Substitutions in an antibody Fv against Alteromonas NifZ

The binder covered a surface of the Alteromonas nitrogen fixation protein NifZ made mostly of two loops and their adjoining strands. One loop carried an aspartate, a lysine and a tyrosine, while the other presented a leucine between an aspartate and an asparagine.

Target sequence: MSKQGRMMKYMGLPSSRKKVFKVGDAVRPIPGARTLTEPTILDGKSYGKVAIVFERIIHVDDDLNGRIHLAPEDLILITAAEDQ

Starting Fv: VH: EVQLLESGGGLVQPGGSLRLSCAASGFTYISPYQSWVRQAPGKGLEWVSSIRTIIDRTYYADSVKGRFTISRDNSKNTLYLQMNSLRAEDTAVYYCAREVYDPDNPNEFEAVWGQGTTVTVSS VL: QAVLTQPASLSASPGASASLTCTLRSGISVGDNNIYWYQQKPGSPPQYLLRYYSDSYKQQGSGVPSRFSGSKDASANAGILLISGLQSEDEADYYCMIIDDDREVFGGGTKLTVL

Predicted structure:
Amino acid sequence: MSKQGRMMKYMGLPSSRKKVFKVGDAVRPIPGARTLTEPTILDGKSYGKVAIVFERIIHVDDDLNGRIHLAPEDLILITAAEDQ
Amino acid sequence: EVQLLESGGGLVQPGGSLRLSCAASGFTYISPYQSWVRQAPGKGLEWVSSIRTIIDRTYYADSVKGRFTISRDNSKNTLYLQMNSLRAEDTAVYYCAREVYDPDNPNEFEAVWGQGTTVTVSS
Amino acid sequence: QAVLTQPASLSASPGASASLTCTLRSGISVGDNNIYWYQQKPGSPPQYLLRYYSDSYKQQGSGVPSRFSGSKDASANAGILLISGLQSEDEADYYCMIIDDDREVFGGGTKLTVL
């Protein structure tokens, strides 16, 4: 276990953080999320559908904001595409 | 250009039912958030119901919950409001509203409102 | 306690500015909300004017003149619609709205008179 991994466990943080999104996932941006291509801070009150998945950029078609671009860590999975 | 047209209003007695329709025309690509908003004579705007299609969830004002049902038909691009157990205080002009965006410019929104349909609940 | 409070009426002169306020009740922060603004003229449906979250996150409705703008007064917990260069056609009712707990909540509306 790395020193960084031990520190995260001591502070109550998860030892690894993976957010894997798929096209069609229903998601919600977290409050305060900053869009990556046009720096806009979101209010966390919208829902979106994942349109395109890149390694560090998720394109989301959002019901209050249109097409937005977010880091995976700024999204909450609501419903996986396969469960819809 | 998106246009919304409400229909189905009319005069009905208390306890009656009506079904409102809101047909979209002018070719709409994405309308993931759709609402009904009403306005009683001489009064302000009052939200009635919304549907969020991405999460398939419906929401209602407390004043209509249990009596009104919002729904949509994707094949007809039409929003509905089924109104049961109507009361005099439901008398209003009913508007449908959608947030839409141009798929060729998906970062831009429009909020589009219909012209309204009048519901009168009176003995 | 009303969620959004707007003054019932406001008067201003042609060419002047009008500042229309939309005050959120205690427990709901203006800083956490997009404030939506609508104009309604007699006999017509409402029309979307703009929404304002911050200077970096705002959106003007299509065809809405730039003399309409949004802002916030954090100390008053209020959204603000500023109309500069007032014209007679700006005489209308103005509504603010927020989405609170997945519900649309409208203010009571302000009747703006231009004289």

All structures and binding outcomes here are computational predictions, not measurements. H: and L: mark the binder's heavy and light chains, and residues without a prefix belong to the target. Numbering is sequential along each chain and follows no antibody scheme. Each mutant was made from the best design so far and compared with it.

1. Predicted binding after the substitution of H:glutamate 99 to leucine was greatly improved. In CDR-H3, the glutamate had only grazed Asp63 and Leu64, whereas the leucine settled against Leu64. The gain probably came from giving Leu64 a nonpolar partner and removing a negative charge near Asp63. H:Leu99 was carried forward.

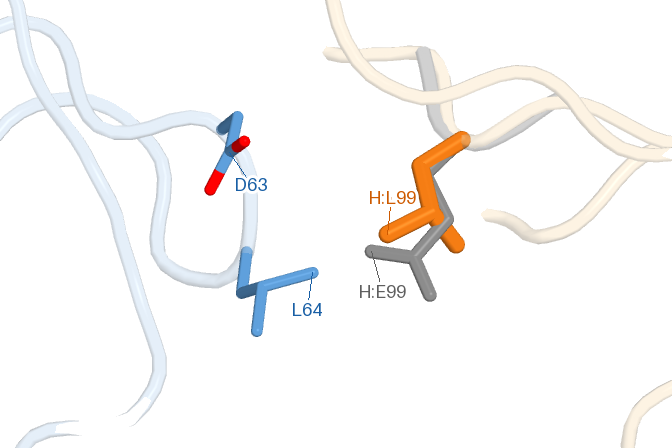
H:glutamate 99 to leucine, with the old side chain gray, the new one orange, and target residues Asp63 and Leu64 blue. Only one of the repeated predictions is pictured each time, with dashes for its possible hydrogen bonds; the text goes by what most predictions agree on, which may be fewer bonds.

2. With H:leucine 99 to glutamate, H:tyrosine 101 to phenylalanine and L:tyrosine 57 to aspartate, the Fv ended up a far weaker predicted binder. It could not be placed reliably on the target. The reversion undid the previous gain, and CDR-L2 lost a tyrosine that had lain across Thr40, Ile41 and Leu42 and hydrogen-bonded to Asn65. The separate effects were unresolved, and nothing was kept.

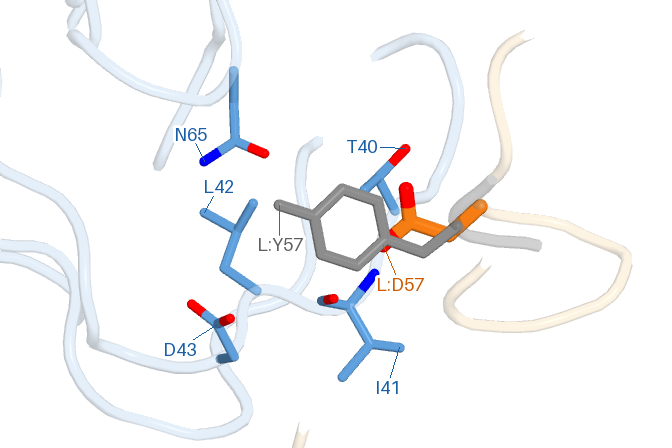
L:tyrosine 57 to aspartate, beside target residues Thr40 to Asp43 and Asn65.

3. The mutant carrying L:arginine 51 to tyrosine was computed to bind much less strongly than the best design so far. This framework arginine had hydrogen-bonded to Asn65 and the backbone of Leu64. A rigid ring may have crowded that loop, although there was no trustworthy complex in which to check. The substitution was dropped.

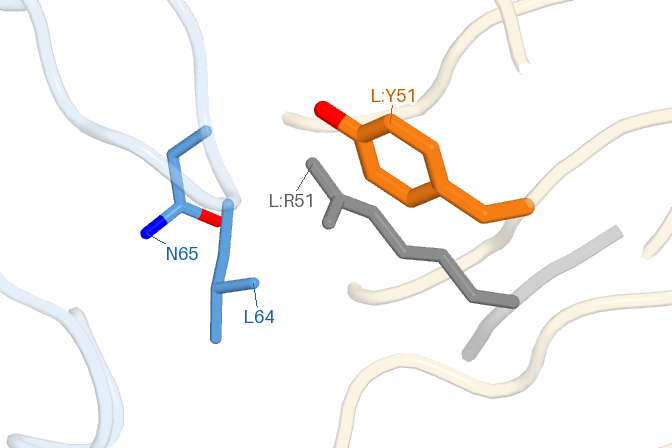
L:arginine 51 to tyrosine, with target residues Leu64 and Asn65.

4. After H:tyrosine 101 to phenylalanine and L:asparagine 34 to lysine, modelled binding improved. H:Phe101 kept the tyrosine's contact with Gly66 and also reached Asp61. In CDR-L1, the asparagine's hydrogen bond to Asp43 gave way to one from the lysine to Asn65. Elsewhere, a backbone hydrogen bond to Lys45 passed from L:Ile99 to L:Asp32, L:Arg51 let go of Asn65, and L:Asp102 lost its salt bridge to Arg28. This mutant alone could not apportion the credit, and both substitutions were kept.

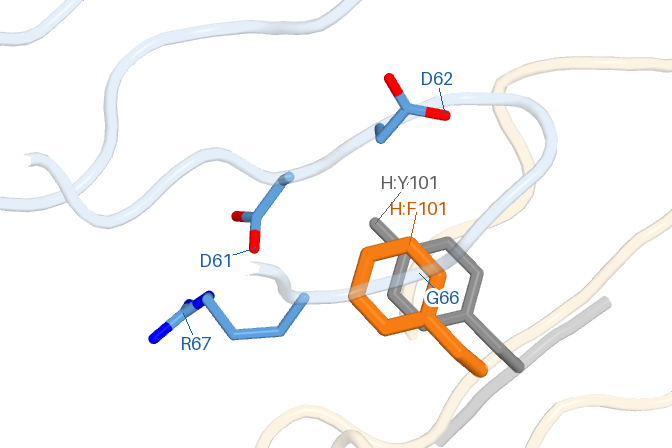
H:tyrosine 101 to phenylalanine, among target residues Asp61, Asp62, Gly66 and Arg67.

5. Changing H:isoleucine 54 to serine, H:proline 106 to tyrosine and L:tyrosine 36 to leucine gave a weaker predicted binder. The isoleucine had spanned Ala26, Tyr47, Gly48, Lys49 and Asp63, but serine reached only Tyr47 and Gly48. H:Tyr106 met Arg67 as the proline had, and L:Leu36 lost a marginal contact with Leu64. Reduced packing at H:54 was a plausible cause, though not an isolated one. The set was discarded.

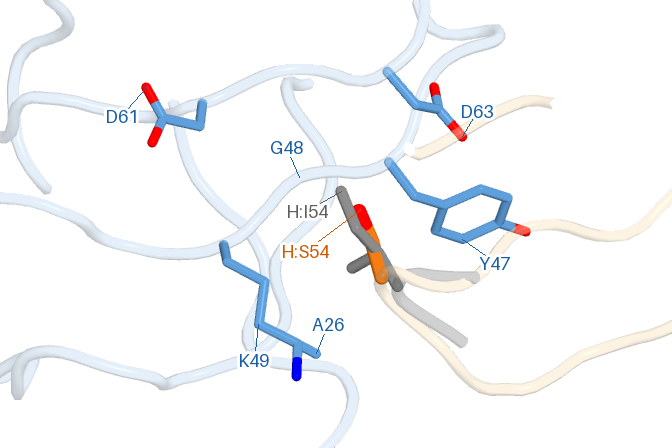
H:isoleucine 54 to serine, near target residues Ala26, Tyr47, Gly48, Lys49 and Asp63.

6. The mutant combining H:arginine 52 to tyrosine, H:leucine 99 to aspartate and H:phenylalanine 109 to glycine was predicted to bind far less strongly, and was set aside. No dependable complex emerged. The arginine had formed a salt bridge with Asp63, hydrogen-bonded to the Lys45 backbone and leaned on Tyr47, while the leucine and phenylalanine had both covered Leu64. Charge pairing and hydrophobic cover were thus removed together.

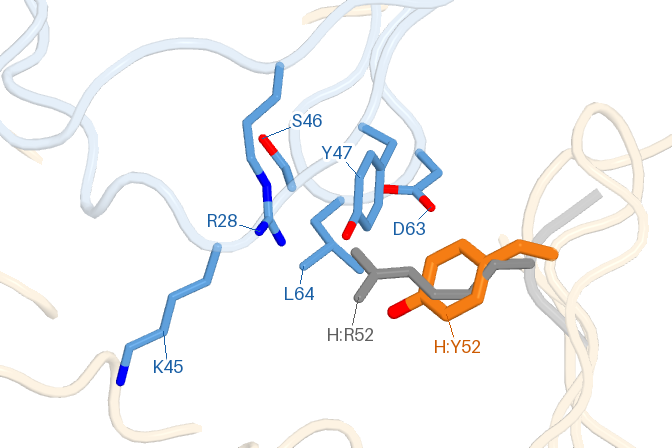
H:arginine 52 to tyrosine, superposed on the earlier design's pose, with target residues Arg28, Lys45, Tyr47 and Asp63.

7. Following H:arginine 52 to leucine, H:leucine 99 to proline and L:asparagine 33 to aspartate, computed binding fell sharply. The Fv's placement was again uncertain. Leucine could not replace the salt bridge to Asp63, and proline may have distorted CDR-H3 beside Leu64. The effect at L:33, where asparagine had hydrogen-bonded to Lys45, could not be separated. None was retained.

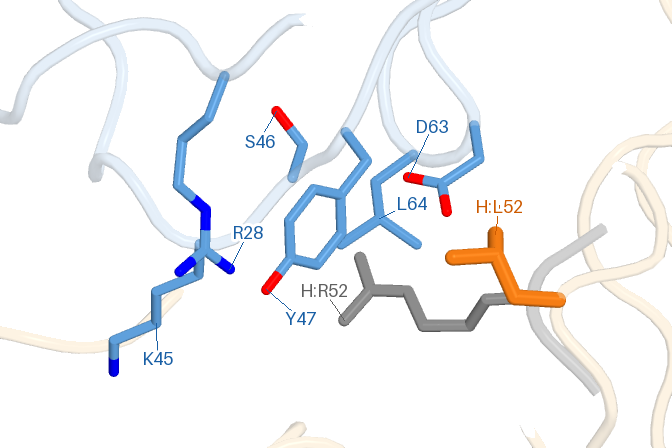
H:arginine 52 to leucine, overlaid on the earlier design's pose, with target residues Arg28, Lys45, Tyr47 and Asp63.

8. With H:proline 32 to tyrosine, H:arginine 57 to glutamine and H:asparagine 105 to lysine, the Fv became a stronger predicted binder. H:Tyr32 extended the proline's contact with Asp63 to Asp61, while the other two positions made no lasting contact before or after. H:Pro106 gained His69, and H:Asn107 hydrogen-bonded to the backbones of Glu38 and Arg67. These additions apparently outweighed lost packing at H:Ile30 and lost hydrogen bonds at L:Asn33 and L:Lys34. All three substitutions went forward, their individual contributions unknown.

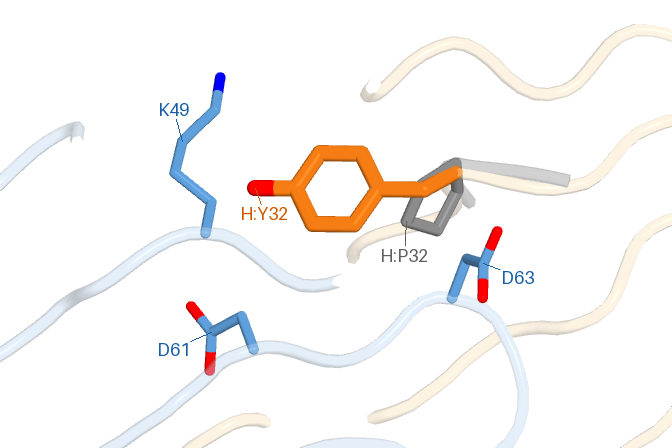
H:proline 32 to tyrosine, with target residues Lys49, Asp61 and Asp63.

9. The H:proline 106 to tryptophan mutant was expected to bind about as strongly as the best design so far. The indole kept the contacts with Arg67 and His69 and added Thr37, and H:Phe109 picked up Asn65. There seemed to be room for a large ring here, but the extra contact brought no clear benefit, so proline stayed.

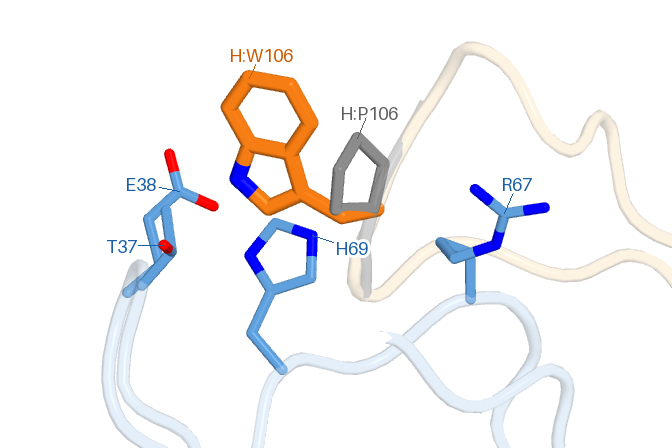
H:proline 106 to tryptophan, beside target residues Thr37, Glu38, Arg67 and His69.

10. Predicted binding after H:phenylalanine 101 to tryptophan and L:tyrosine 57 to glutamate was reduced. Tryptophan touched Asp61, Gly66 and Arg67 just as phenylalanine had. L:Tyr57 had lain along Thr40 to Asp43 and hydrogen-bonded to Asn65, whereas glutamate touched and hydrogen-bonded to Thr40 alone. Trading a broad ring for an acid near Asp43 was a likely cost, though H:Leu99 also lost Leu64. Neither substitution was adopted.

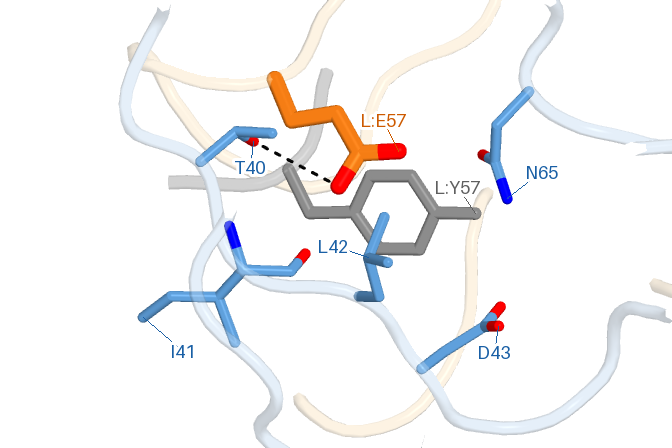
L:tyrosine 57 to glutamate, with target residues Thr40 to Asp43 and Asn65.

11. Introducing H:tyrosine 32 to proline, H:phenylalanine 101 to tyrosine and H:glutamate 108 to leucine left a weaker binder in the prediction. Proline gave up Asp61, and H:Leu108 lost the glutamate's faint contact with Asn65 and Gly66. H:Tyr101 gained a hydrogen bond to the Asp62 backbone but left Arg67, and CDR-H3 also lost its contacts with His69 and Glu38. The new bond evidently did not make up for the combined changes, which were dropped.

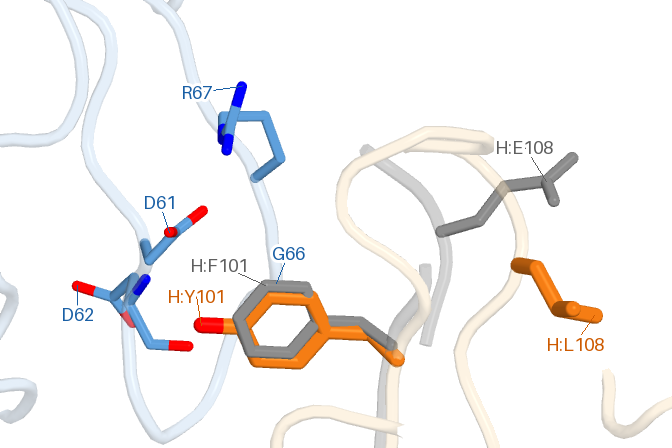
H:phenylalanine 101 to tyrosine and H:glutamate 108 to leucine, with target residues Asp61, Asp62, Gly66 and Arg67.

12. The mutant with H:arginine 52 to tyrosine and L:serine 56 to tyrosine was modelled as binding much less strongly, and was not kept. Its position on the target could not be established. Tyrosine lacked the charge that had paired H:Arg52 with Asp63. The small L:Ser56 had sat against Ile41 with a hydrogen bond between their backbones, a close approach that a ring may also have disturbed.

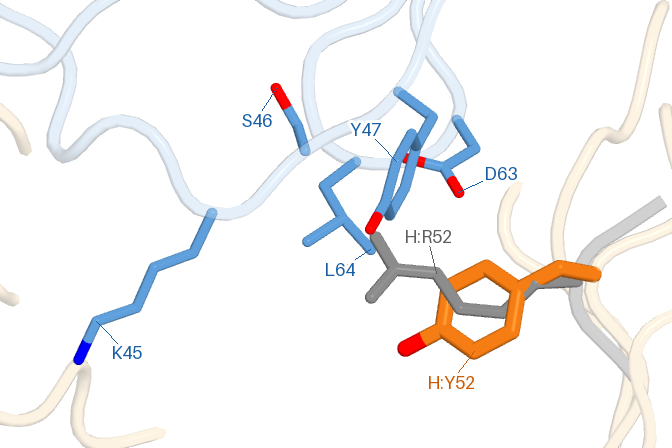
H:arginine 52 to tyrosine, placed on the earlier design's pose, with target residues Lys45, Tyr47, Asp63 and Leu64.

13. After H:isoleucine 54 to tryptophan, computed binding was greatly reduced. Despite its size, tryptophan retained only Gly48 and Lys49, losing Ala26 and Tyr47. In the other chain, L:Ser56 came away from Ile41 and L:Tyr57 from Asp43, suggesting that the bulky ring had altered how the Fv was seated. Isoleucine remained.

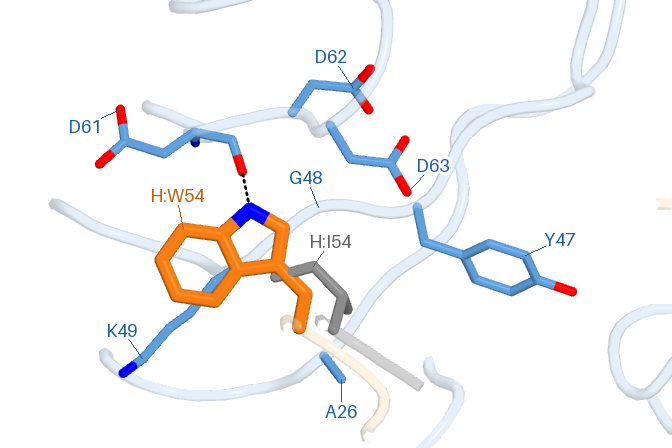
H:isoleucine 54 to tryptophan, near target residues Ala26, Tyr47, Gly48 and Lys49.

14. Changing only H:phenylalanine 101 to tyrosine produced a weaker predicted binder. Both rings contacted Asp61, Gly66 and Arg67, but with tyrosine H:Leu99 lost Leu64, H:Pro106 lost Arg67, and H:Asn107 lost its bond to the Glu38 backbone. Accommodating the hydroxyl may have shifted CDR-H3. Phenylalanine was retained, and this isolated comparison suggested that it had contributed to the gain in mutant 4.

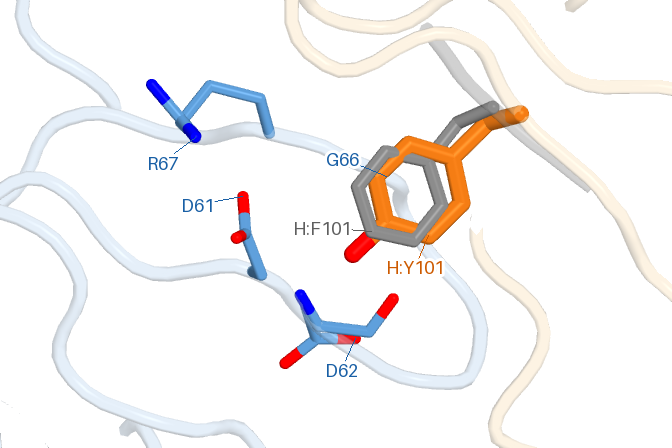
H:phenylalanine 101 to tyrosine, among target residues Asp61, Asp62, Gly66 and Arg67.

15. The H:proline 103 to leucine mutant was computed to bind less strongly than the best design so far. Either residue merely brushed Asp61 and Arg67, so direct contacts did not explain the result. Elsewhere, H:Leu99 parted from Leu64, H:Pro106 from His69 and H:Asn107 from Glu38. Proline, which was kept, probably helped hold the loop's shape through its restricted backbone.

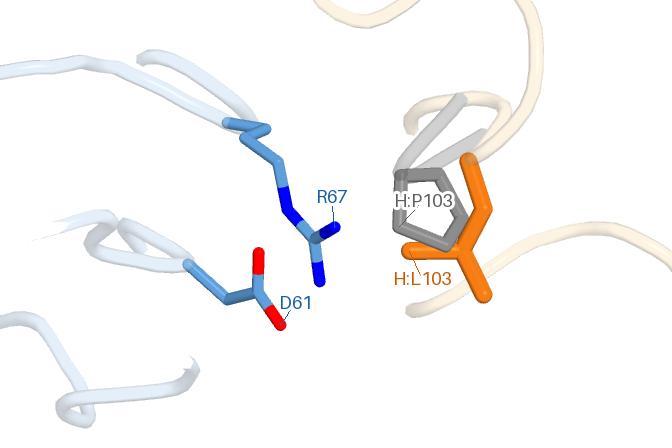
H:proline 103 to leucine, with target residues Asp61 and Arg67.

16. Modelled binding after H:phenylalanine 101 to tyrosine and H:glutamate 108 to serine was reduced. The ring kept its partners, while serine lost the glutamate's glancing contact with Asn65 and Gly66. As in mutant 14, H:Leu99 left Leu64 and H:Pro106 left Arg67. The tyrosine could have accounted for the decline, leaving the serine's effect unclear. Both were discarded.

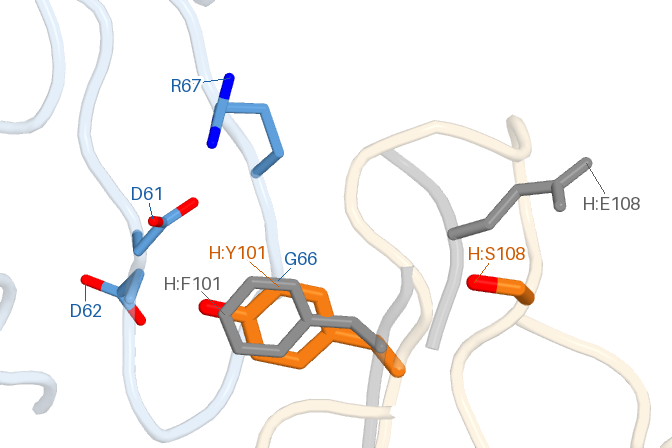
H:phenylalanine 101 to tyrosine and H:glutamate 108 to serine, with target residues Asp61, Asp62, Gly66 and Arg67.

17. With H:arginine 52 to histidine, the Fv ended up a far weaker predicted binder. Histidine hydrogen-bonded to Asp63, but the salt bridge, the bond to the Lys45 backbone and the packing against Tyr47 were gone. This single substitution suggested that the site needed arginine's reach and charge, despite the like charge of nearby Arg28. H:Arg52 stayed.

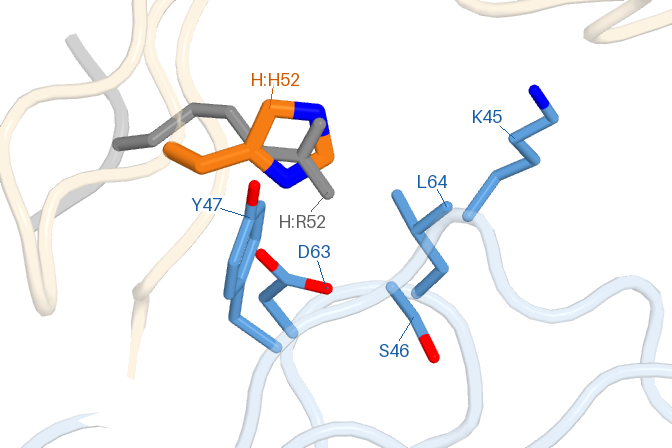
H:arginine 52 to histidine, with target residues Lys45, Tyr47, Asp63 and Leu64.

18. The mutant carrying L:arginine 51 to valine was predicted to bind more strongly than the best design so far, and was kept. Valine gave up the hydrogen bonds to Asn65 and the Leu64 backbone and made no persistent contact itself. H:Tyr33 gained Asp63 and H:Phe109 gained Asn65, while H:Pro106 and L:Tyr57 lost some packing. A smaller residue may have let the Leu64 loop settle more comfortably, which would also fit the result with tyrosine in mutant 3.

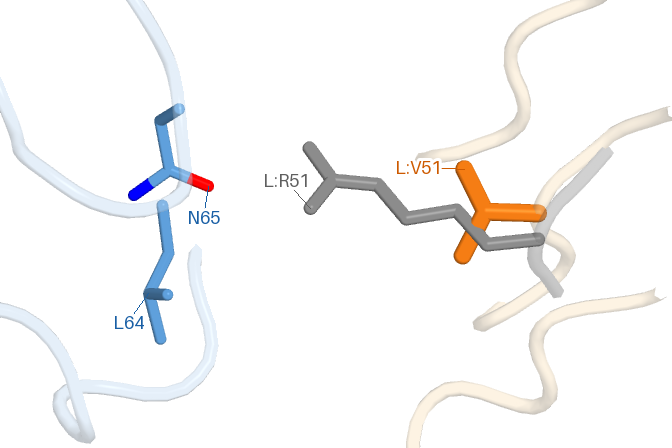
L:arginine 51 to valine, with target residues Leu64 and Asn65.

Mutant 18 was the best design overall, with predicted binding far stronger than at the start and a confidently modelled interface. It had acquired H:Tyr32, H:Gln57, H:Leu99, H:Phe101, H:Lys105, L:Lys34 and L:Val51.

Final Fv: VH: EVQLLESGGGLVQPGGSLRLSCAASGFTYISYYQSWVRQAPGKGLEWVSSIRTIIDQTYYADSVKGRFTISRDNSKNTLYLQMNSLRAEDTAVYYCARLVFDPDKPNEFEAVWGQGTTVTVSS VL: QAVLTQPASLSASPGASASLTCTLRSGISVGDNKIYWYQQKPGSPPQYLLVYYSDSYKQQGSGVPSRFSGSKDASANAGILLISGLQSEDEADYYCMIIDDDREVFGGGTKLTVL

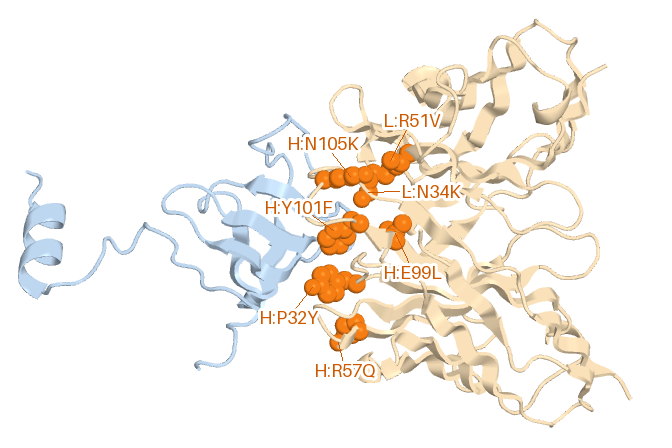
The whole final complex, with the target pale blue, the binder pale orange and the side chains that differ from the start as orange spheres.

On this surface, the predictions favored a nonpolar partner for Leu64 and a long, positive partner for Asp63, supplied by leucine at H:99 and arginine at H:52. They also favored a medium-sized aliphatic residue at H:54, over Ala26 and Tyr47 to Lys49, along with phenylalanine at H:101, proline at H:103 and a compact side chain at L:51. The support for tyrosine at H:32, tyrosine at L:57 and lysine at L:34, which ended in a salt bridge with Asp43, was less direct, since those positions changed only in combinations.

The predictions argued against replacing H:Arg52, and against an acid at H:99, tryptophan at H:54, or tyrosine at H:101 or L:51. Less certainly, they disfavored serine at H:54 and acids at L:57. Added contacts or hydrogen bonds at one position did not reliably improve predicted binding, and a side chain seemed to do best when it also let the neighboring loops sit well on the target.